# Changes to a minibinder for an archaeal MoaD/ThiS protein

The target was an archaeal protein of the MoaD/ThiS family of small sulfur carriers.

Target sequence: MLAKEDLSLRVKVRVFARLRELLKNREIEVEMGDGATVKDLLSILVEKYGEELREYLFLKDGSLKDHFVIYINGVSLNEAGGVHGILRNGDIVAILPPISGG

Starting binder, 91 residues: DSGELQILPIEADDNNLFLVALFLEHNLKLNGIIKGVKMKREPGRVTLTLTSPKGDIIDVVLEERGGRYYAILKSRNEELVRRVANIVEQR

The two are predicted to dock like this:
Amino acid sequence: MLAKEDLSLRVKVRVFARLRELLKNREIEVEMGDGATVKDLLSILVEKYGEELREYLFLKDGSLKDHFVIYINGVSLNEAGGVHGILRNGDIVAILPPISGG
Amino acid sequence: DSGELQILPIEADDNNLFLVALFLEHNLKLNGIIKGVKMKREPGRVTLTLTSPKGDIIDVVLEERGGRYYAILKSRNEELVRRVANIVEQR
């Protein structure tokens, strides 16, 4: 009998700027259940890294803050079906936060 | 010598060099530093020709040299080089 995790998909998450500090890495791998979405991925990250990440990424109403740009395999989130887009094994998800240019 | 040249080491690899370019484009536009971008992708190199709102040009080359990656910034506008370098250093 195989553990449920043996049938999951695995995605790479690449992060920049403050996200690198919060995740303490520029790249991590996340295992997820089959059929998982981008929104599920963001929720898993918040569960793993806590309230500071949640407050950094999301408005109080639960929507992603303005000016965060997400790419899936080089395609922007809007072109990839939005936060409800389905992830596939081996997908590379890049999260590009806004920063201040001094 | 006219203009400013700055070479900055960046943490990148063949798979994310284009993402660094997208990060720069996004944040340079967001901060009002540039209004226009032309981007050329090649194996191991991304070249960006960036135009400020006042029409000044800065060239940025992201490339691999000897297993390490660099951002090479060049412009006659020294302040523009400093502003772009600041964003590069924050990625």

The site combined a hydrophobic surface (target F16, A17, V69, Y71, A94 and L96) with H67, the arginines R14, R20 and R26, and the tail from P97 to G102. All structures and effects on binding were computed, not measured. Each step was made from the best design so far, called the reference, and compared with it.

## Step 1: F23A/R91L

Introducing F23A/R91L was predicted to lower binding. Binder F23, in the first helix, had packed against target F16, A17, L96 and I99, whereas alanine reached only L96. At the binder's C-terminus, leucine removed a positive charge near target R20 but lost the backbone hydrogen bond to A17. Binder E11 also lost its salt bridge to R20. The missing ring was a plausible cause, and the starting design remained the reference.

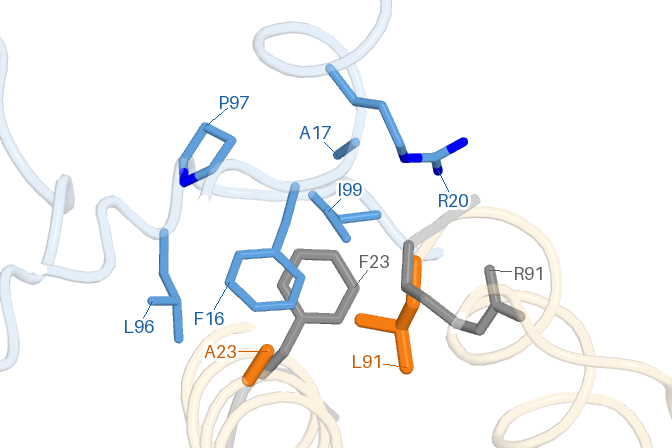
F23A/R91L with target F16, A17, R20, L96 and I99, showing old side chains in gray, new ones in orange and target residues in blue. Each close-up shows one of several predicted models, with close polar atoms joined by dashes; the text counts only contacts that most of the models share.

## Step 2: E11Y/V20F/L30D/R91Q

The E11Y/V20F/L30D/R91Q variant was a far weaker predicted binder than the reference. It could not be placed reliably on the target, so its contacts were unknown. Tyrosine could not reproduce the E11 salt bridge to target R20, phenylalanine added bulk where V20 had met target F16, and aspartate put a charge where L30 had rested on target H67 and P98. Any of these might have contributed, and all four changes were dropped.

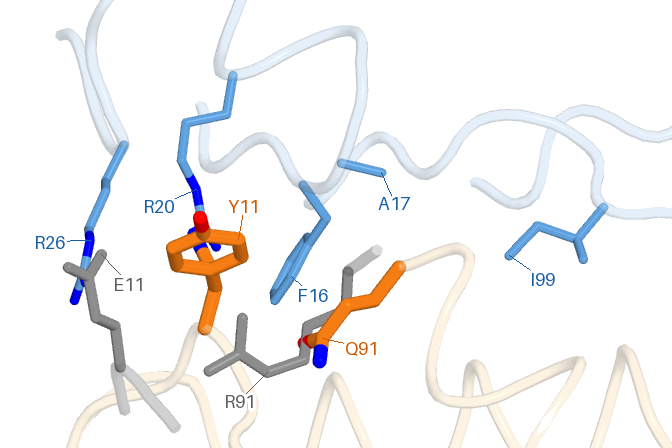
R91Q and E11Y with target F16, A17, R20 and R26.

## Step 3: N16D/L30V

When introduced into this binder, N16D/L30V greatly impaired modelled binding. Binder loop residue N16 had only grazed target R14 and R26, and aspartate formed a salt bridge with R14. However, the shorter V30 kept target H67 while losing P98, binder D13 came near the like charge of target E27, and the E11 salt bridge disappeared. These costs apparently outweighed the new ion pair.

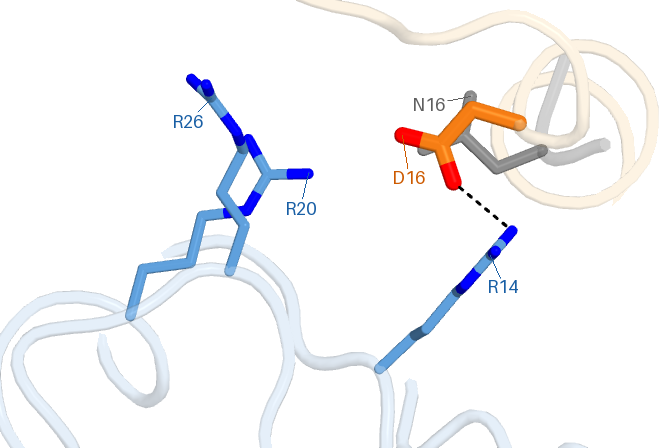
N16D with target R14, R20 and R26.

## Step 4: N15D/R91I

The computed verdict on N15D/R91I was improved binding. Binder D15 kept the backbone hydrogen bond to target R14. I91 preserved the backbone pairing with target A17 and added a backbone hydrogen bond to R20. Binder F23 gained contact with target P97, and binder N86 with G101, although the E11 salt bridge was lost. Both changes made the binder more negative, which plausibly suited the target's arginines. This variant became the reference.

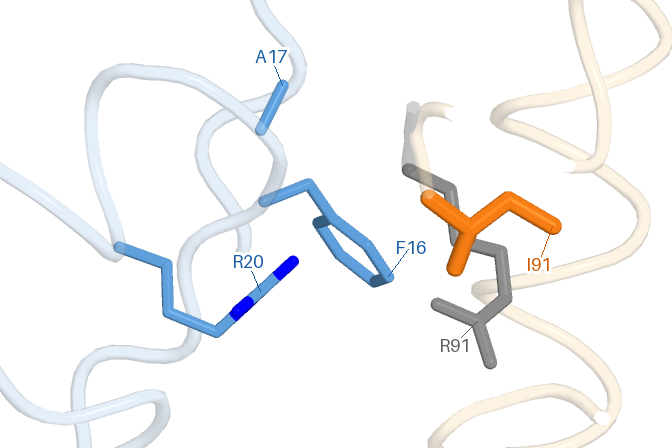
R91I with target F16, A17 and R20.

## Step 5: L22M/N27W

Introducing L22M/N27W was expected to lower binding sharply, and no dependable binding arrangement emerged. In the binder's first helix, L22 had lain against target Y71, while N27 had hydrogen-bonded to the backbone of target P97 and I99. A bulky indole seemed unlikely to replace that small amide, though the methionine could not be cleared of blame.

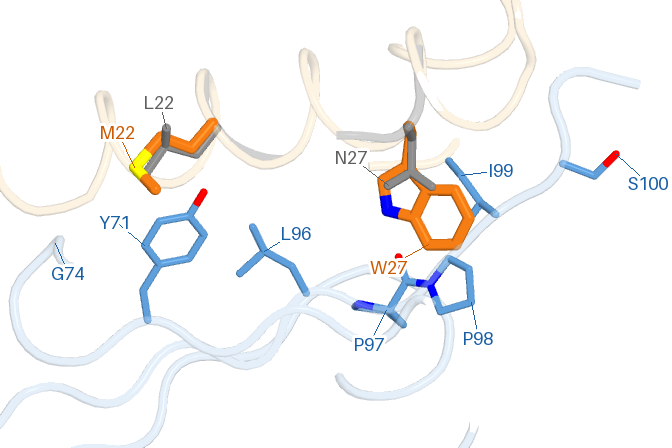
N27W and L22M, laid onto the earlier design's pose, with target Y71, P97, P98 and I99.

## Step 6: F23A/I91L

Against the reference, the F23A/I91L variant was predicted to be a much weaker binder. Alanine again touched only target L96, giving up F16, A17, P97 and I99. Binder L91 kept the hydrogen bond to target R20 but lost the pairing with A17, and binder N86 left target G101. Both changes thus loosened the hold around A17, a likely reason for the decline.

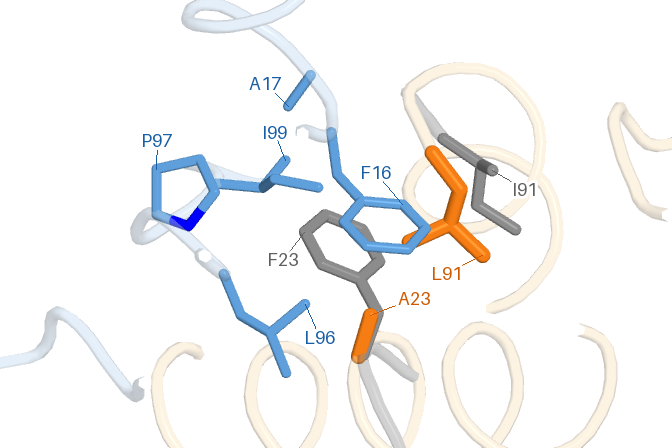
F23A/I91L with target F16, A17, L96, P97 and I99.

## Step 7: D15T/L30H

In this binder, D15T/L30H severely impaired predicted binding. Binder T15 retained the backbone hydrogen bond to target R14 and added another bond to it, but gave up the negative charge. H30, like valine before it, touched target H67 and missed P98. Losing either the charge or leucine's nonpolar fit could have explained the result.

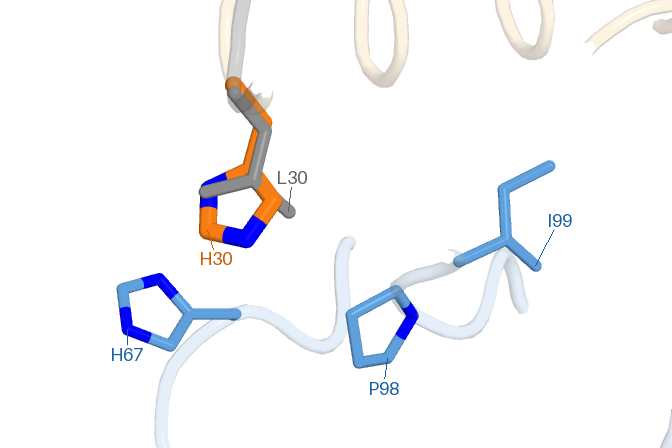
L30H with target H67, P98 and I99.

## Step 8: L22D/H26N

For L22D/H26N, the modelled verdict was reduced binding. Binder D22 still touched target Y71, but a carboxylate was probably a poor partner for the ring. Binder H26 had packed on target H67 and V69 and hydrogen-bonded to the H67 backbone, while the shorter asparagine kept only V69. Added packing of binder V20 on target F16 did not compensate.

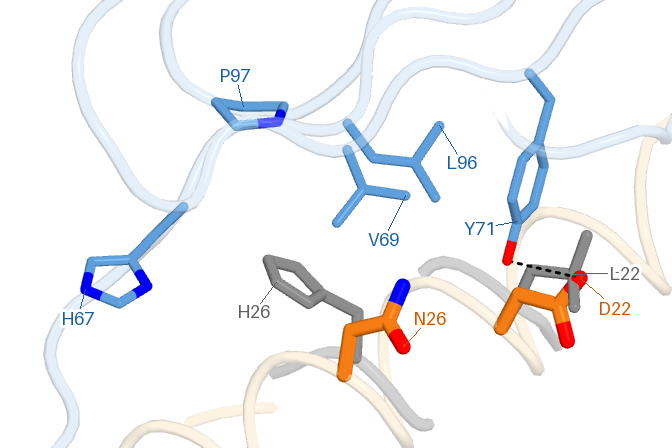
H26N and L22D with target H67, V69 and Y71.

## Step 9: D1N/F23A

Introducing D1N/F23A lowered predicted binding. Binder position 1 had no lasting contact with the target in either form. A23 once more reached only target L96, and in the second helix, binder N86 and I87 lost target G101 and I99, respectively. With the other change away from the interface, this was the clearest suggestion that the F23 ring mattered.

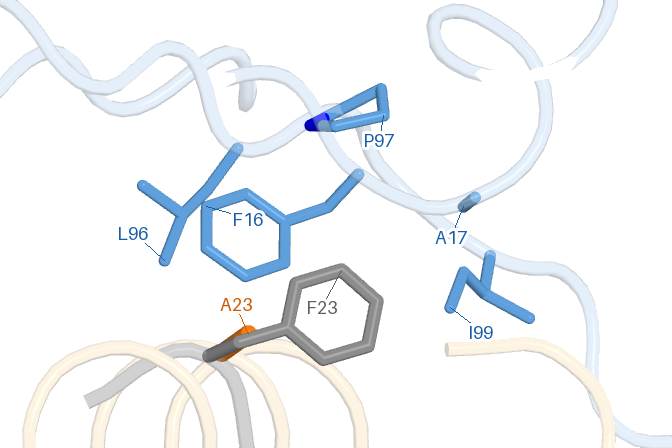
F23A with target F16, A17, L96, P97 and I99.

## Step 10: D1N/I91L

The D1N/I91L variant was a weaker binder than the reference in the model. Binder L91 again failed to pair with the backbone of target A17. Binder D15 lost its bond to target R14 and binder I87 lost target I99, although binder L19 gained target Y71. Isoleucine's branching close to the backbone may have positioned the chain end better, but D1N was never tested alone.

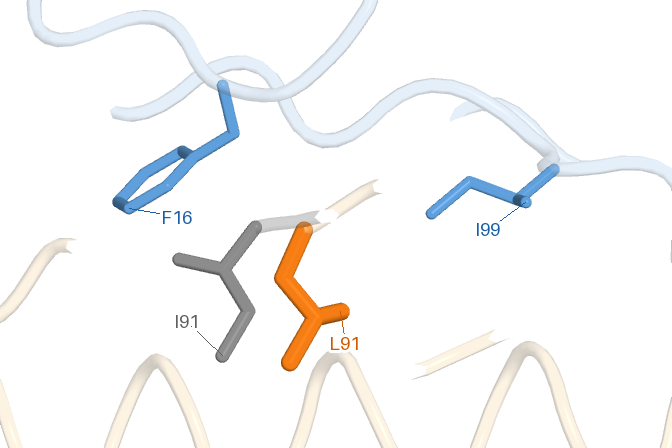
I91L with target F16 and I99.

## Step 11: H26Q/N31S

Placed in this binder, H26Q/N31S was computed to impair binding heavily, leaving no trustworthy complex to inspect. Binder H26 had hydrogen-bonded to the backbone of target H67, and N31 to that of target I99 and G101. Such bonds depend on reach and angle, which glutamine and the shorter serine may not have matched despite being polar.

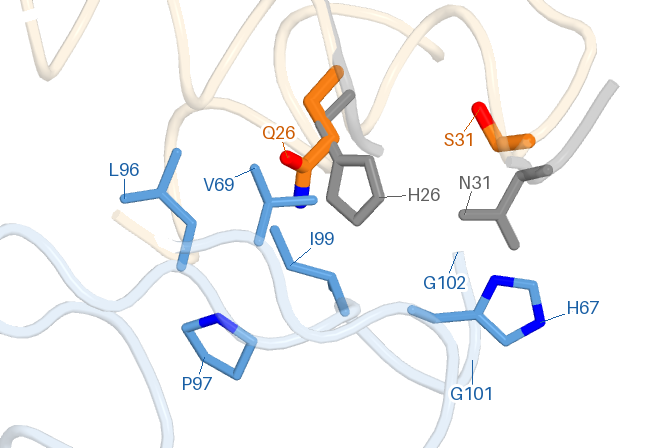
H26Q/N31S with target H67, V69, I99 and G101.

## Step 12: A12I/N16Y/G36S/N86S

The predicted verdict on A12I/N16Y/G36S/N86S was improved binding. Where binder N16 had made only glancing contact, tyrosine packed against target R14 and F16 and hydrogen-bonded to R26, a good use of a ring with a polar tip. Binder S86 traded packing on target G101 for a hydrogen bond to the G102 backbone. Positions 12 and 36 made no persistent contact, and binder D15 lost its backbone bond to target R14. Y16 and S86 were the likeliest contributors, though neither was isolated. All four changes entered the reference.

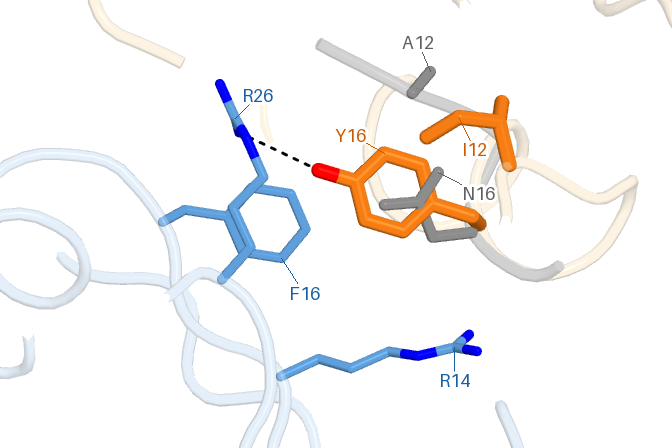
N16Y and A12I with target R14, F16 and R26.

## Step 13: K54D/I87V

Introducing K54D/I87V was expected to leave binding about the same. Binder loop position 54 stayed clear of the target. V87 kept target I99 but lost G101, which binder N31 now packed against, perhaps making up for the smaller side chain. The reference was kept.

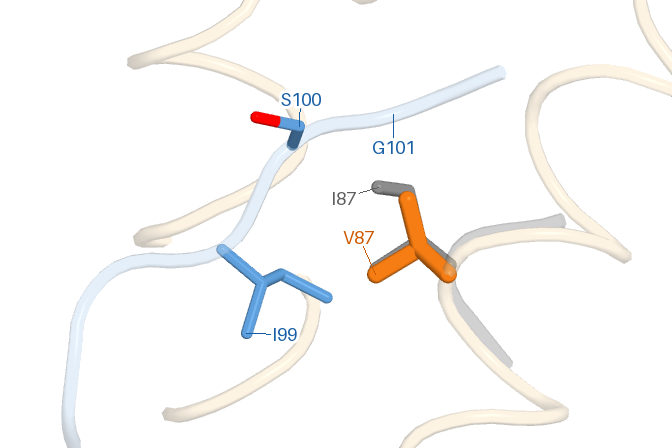
I87V with target I99, S100 and G101.

## Step 14: P9E/R68K

Set against the reference, the P9E/R68K variant was a stronger predicted binder. Neither of these binder strand positions held a contact with the target before or after, but the pose shifted. Binder D13 gained backbone hydrogen bonds to target R20 and R26 and a salt bridge with R26. Meanwhile, binder Y16 lost target F16 and R26, and binder F23 lost target A17. The effect appeared indirect, and the contacts did not reveal which change caused it. This became the reference.

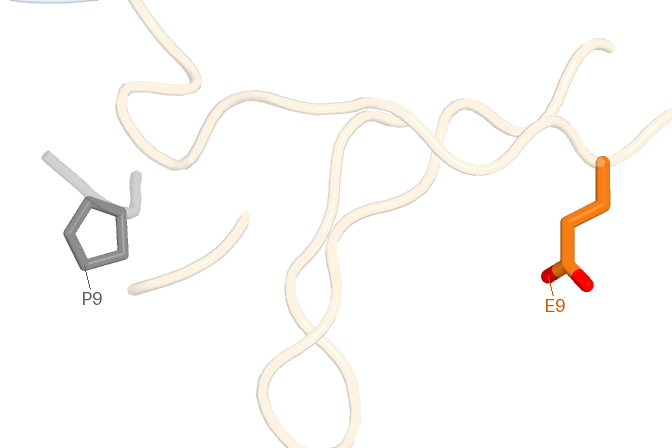
P9E, with the old binder laid onto the new pose and no target residue close enough to be drawn.

## Step 15: D13E/V20I

When introduced, D13E/V20I impaired modelled binding. Binder E13 kept only the backbone bond to target R26, and neighboring D14 and D15 lost salt bridges to target R20 and R26, respectively. Binder I20 hardly reached target F16, on which valine had packed. Each change added just one carbon, suggesting that shape mattered even with charge and hydrophobic character conserved.

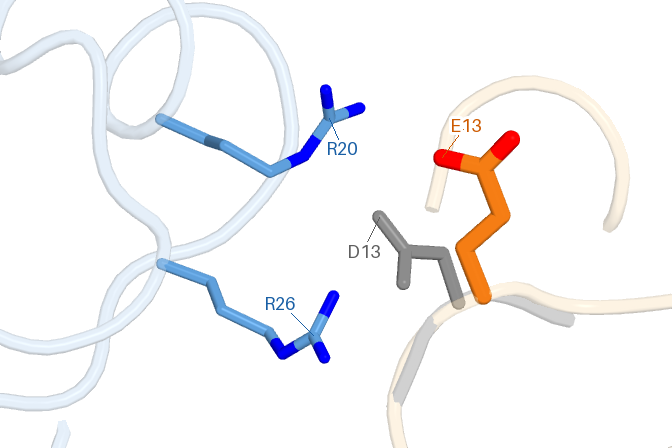
D13E with target R20 and R26.

## Step 16: L30Y/N31H

The computed verdict on L30Y/N31H was greatly reduced binding. Binder Y30 kept target P98 but lost H67, and binder F23 lost target P97. H31 preserved the hydrogen bonds to target I99 and G101 and packed more widely along the tail. Suspicion therefore fell more on tyrosine, which failed to span H67 and P98, though the changes were not separated.

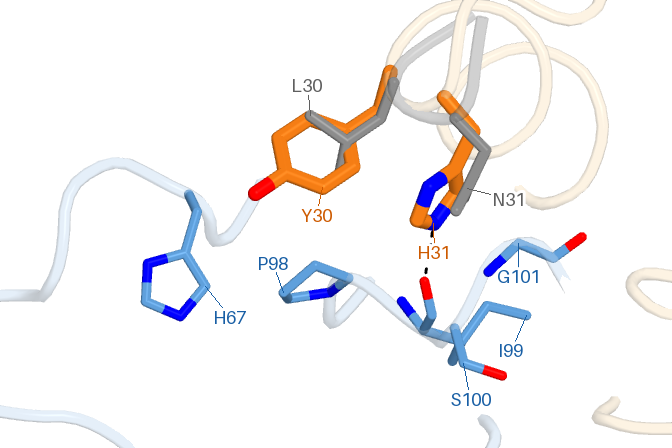
N31H and L30Y with target H67, P98, I99, S100 and G101.

## Step 17: G66D/Y70F

Introducing G66D/Y70F left predicted binding essentially intact. Neither the binder's loop position 66 nor its strand position 70 engaged the target, before or after. The changes were not carried forward.

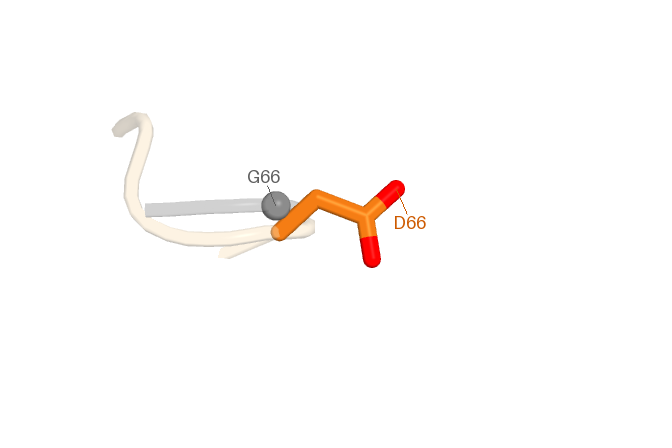
G66D, with no target residue near enough to be drawn.

## Step 18: F18L/N27T

The F18L/N27T variant was modelled as a far weaker binder than the reference. Binder F18 had lain against target G74, a contact leucine did not sustain. T27 still touched target I99 but lost P98 and the hydrogen bonds to the P97 and I99 backbone, probably because threonine was too short. Binder D13 also lost its bond to target R20.

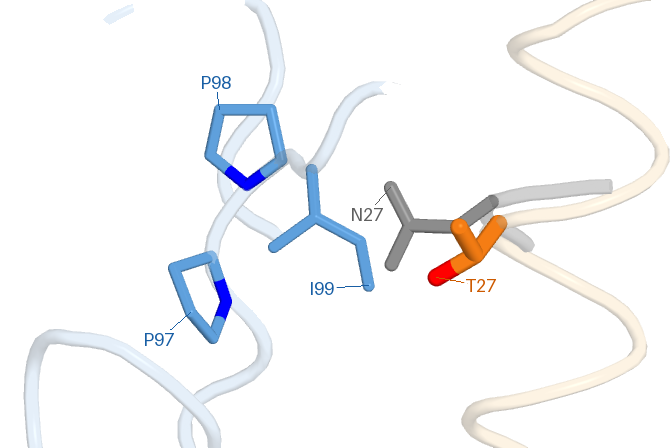
N27T with target P97, P98 and I99.

## Step 19: F18Y/S86Y/I87W/Q90Y

Together, F18Y/S86Y/I87W/Q90Y impaired predicted binding. Binder Y18 stayed on target G74. In the second helix, Y86 packed on target G101 and G102 but lost serine's hydrogen bond, while W87 gained a bond to the target I99 backbone. Y90 gave up glutamine's packing on target I99 and its bond to S100. Binder D13, F23 and N31 also lost contacts, suggesting that the added bulk disturbed the wider fit.

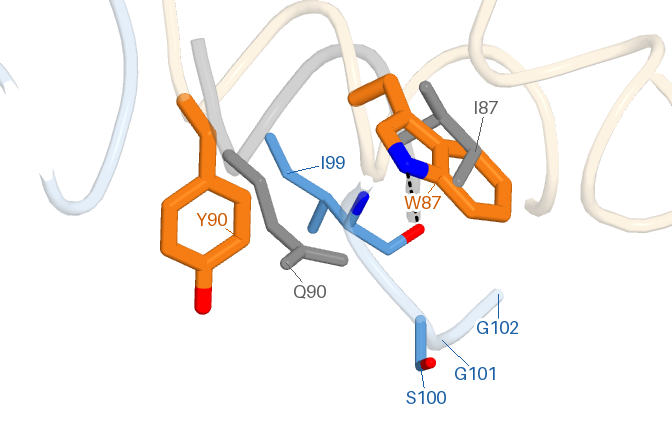
I87W and Q90Y with target I99, S100, G101 and G102.

## P9E/A12I/N15D/N16Y/G36S/R68K/N86S/R91I

The best design came from step 14 and carried these changes. It was predicted to bind far better than the start, with a confidently modelled interface.

Final sequence: DSGELQILEIEIDDDYLFLVALFLEHNLKLNGIIKSVKMKREPGRVTLTLTSPKGDIIDVVLEERGGKYYAILKSRNEELVRRVASIVEQI

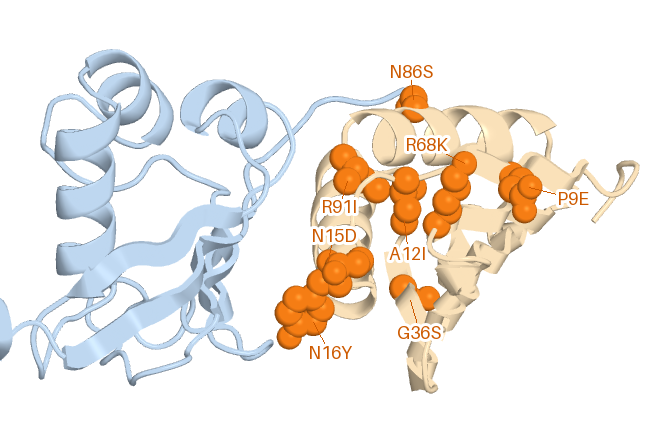
The whole final complex, with the target in pale blue, the binder in pale orange and side chains that differ from the start as orange spheres.

## What the predictions favor

The predictions favored a hydrophobic face on the binder's first helix: F23 against target F16, L96, P97 and I99, supported by L19, V20, L22 and F18. Leucine suited position 30, where no modelled replacement touched both target H67 and P98. Beside these, binder H26, N27 and N31 supplied polar side chains of the right reach for the target backbone at H67 and along the tail.

Target R14, R20 and R26 were best met by an acidic loop, with binder D13, D14 and D15 forming salt bridges and Y16 packing on target R14 and I92. In the second helix, binder S86 and Q90 hydrogen-bonded to the tail, while position 87 accepted isoleucine or valine against target I99. Terminal I91 packed on target F16 and paired with the A17 backbone.

The predictions argued against shrinking F23, replacing N27 or L30, putting charge on the hydrophobic face, lengthening D13, using leucine or arginine at 91, and crowding the tail with aromatic rings. Since the changes always came in groups, these preferences remained inferences, and a new salt bridge or hydrogen bond did not reliably offset lost fit elsewhere.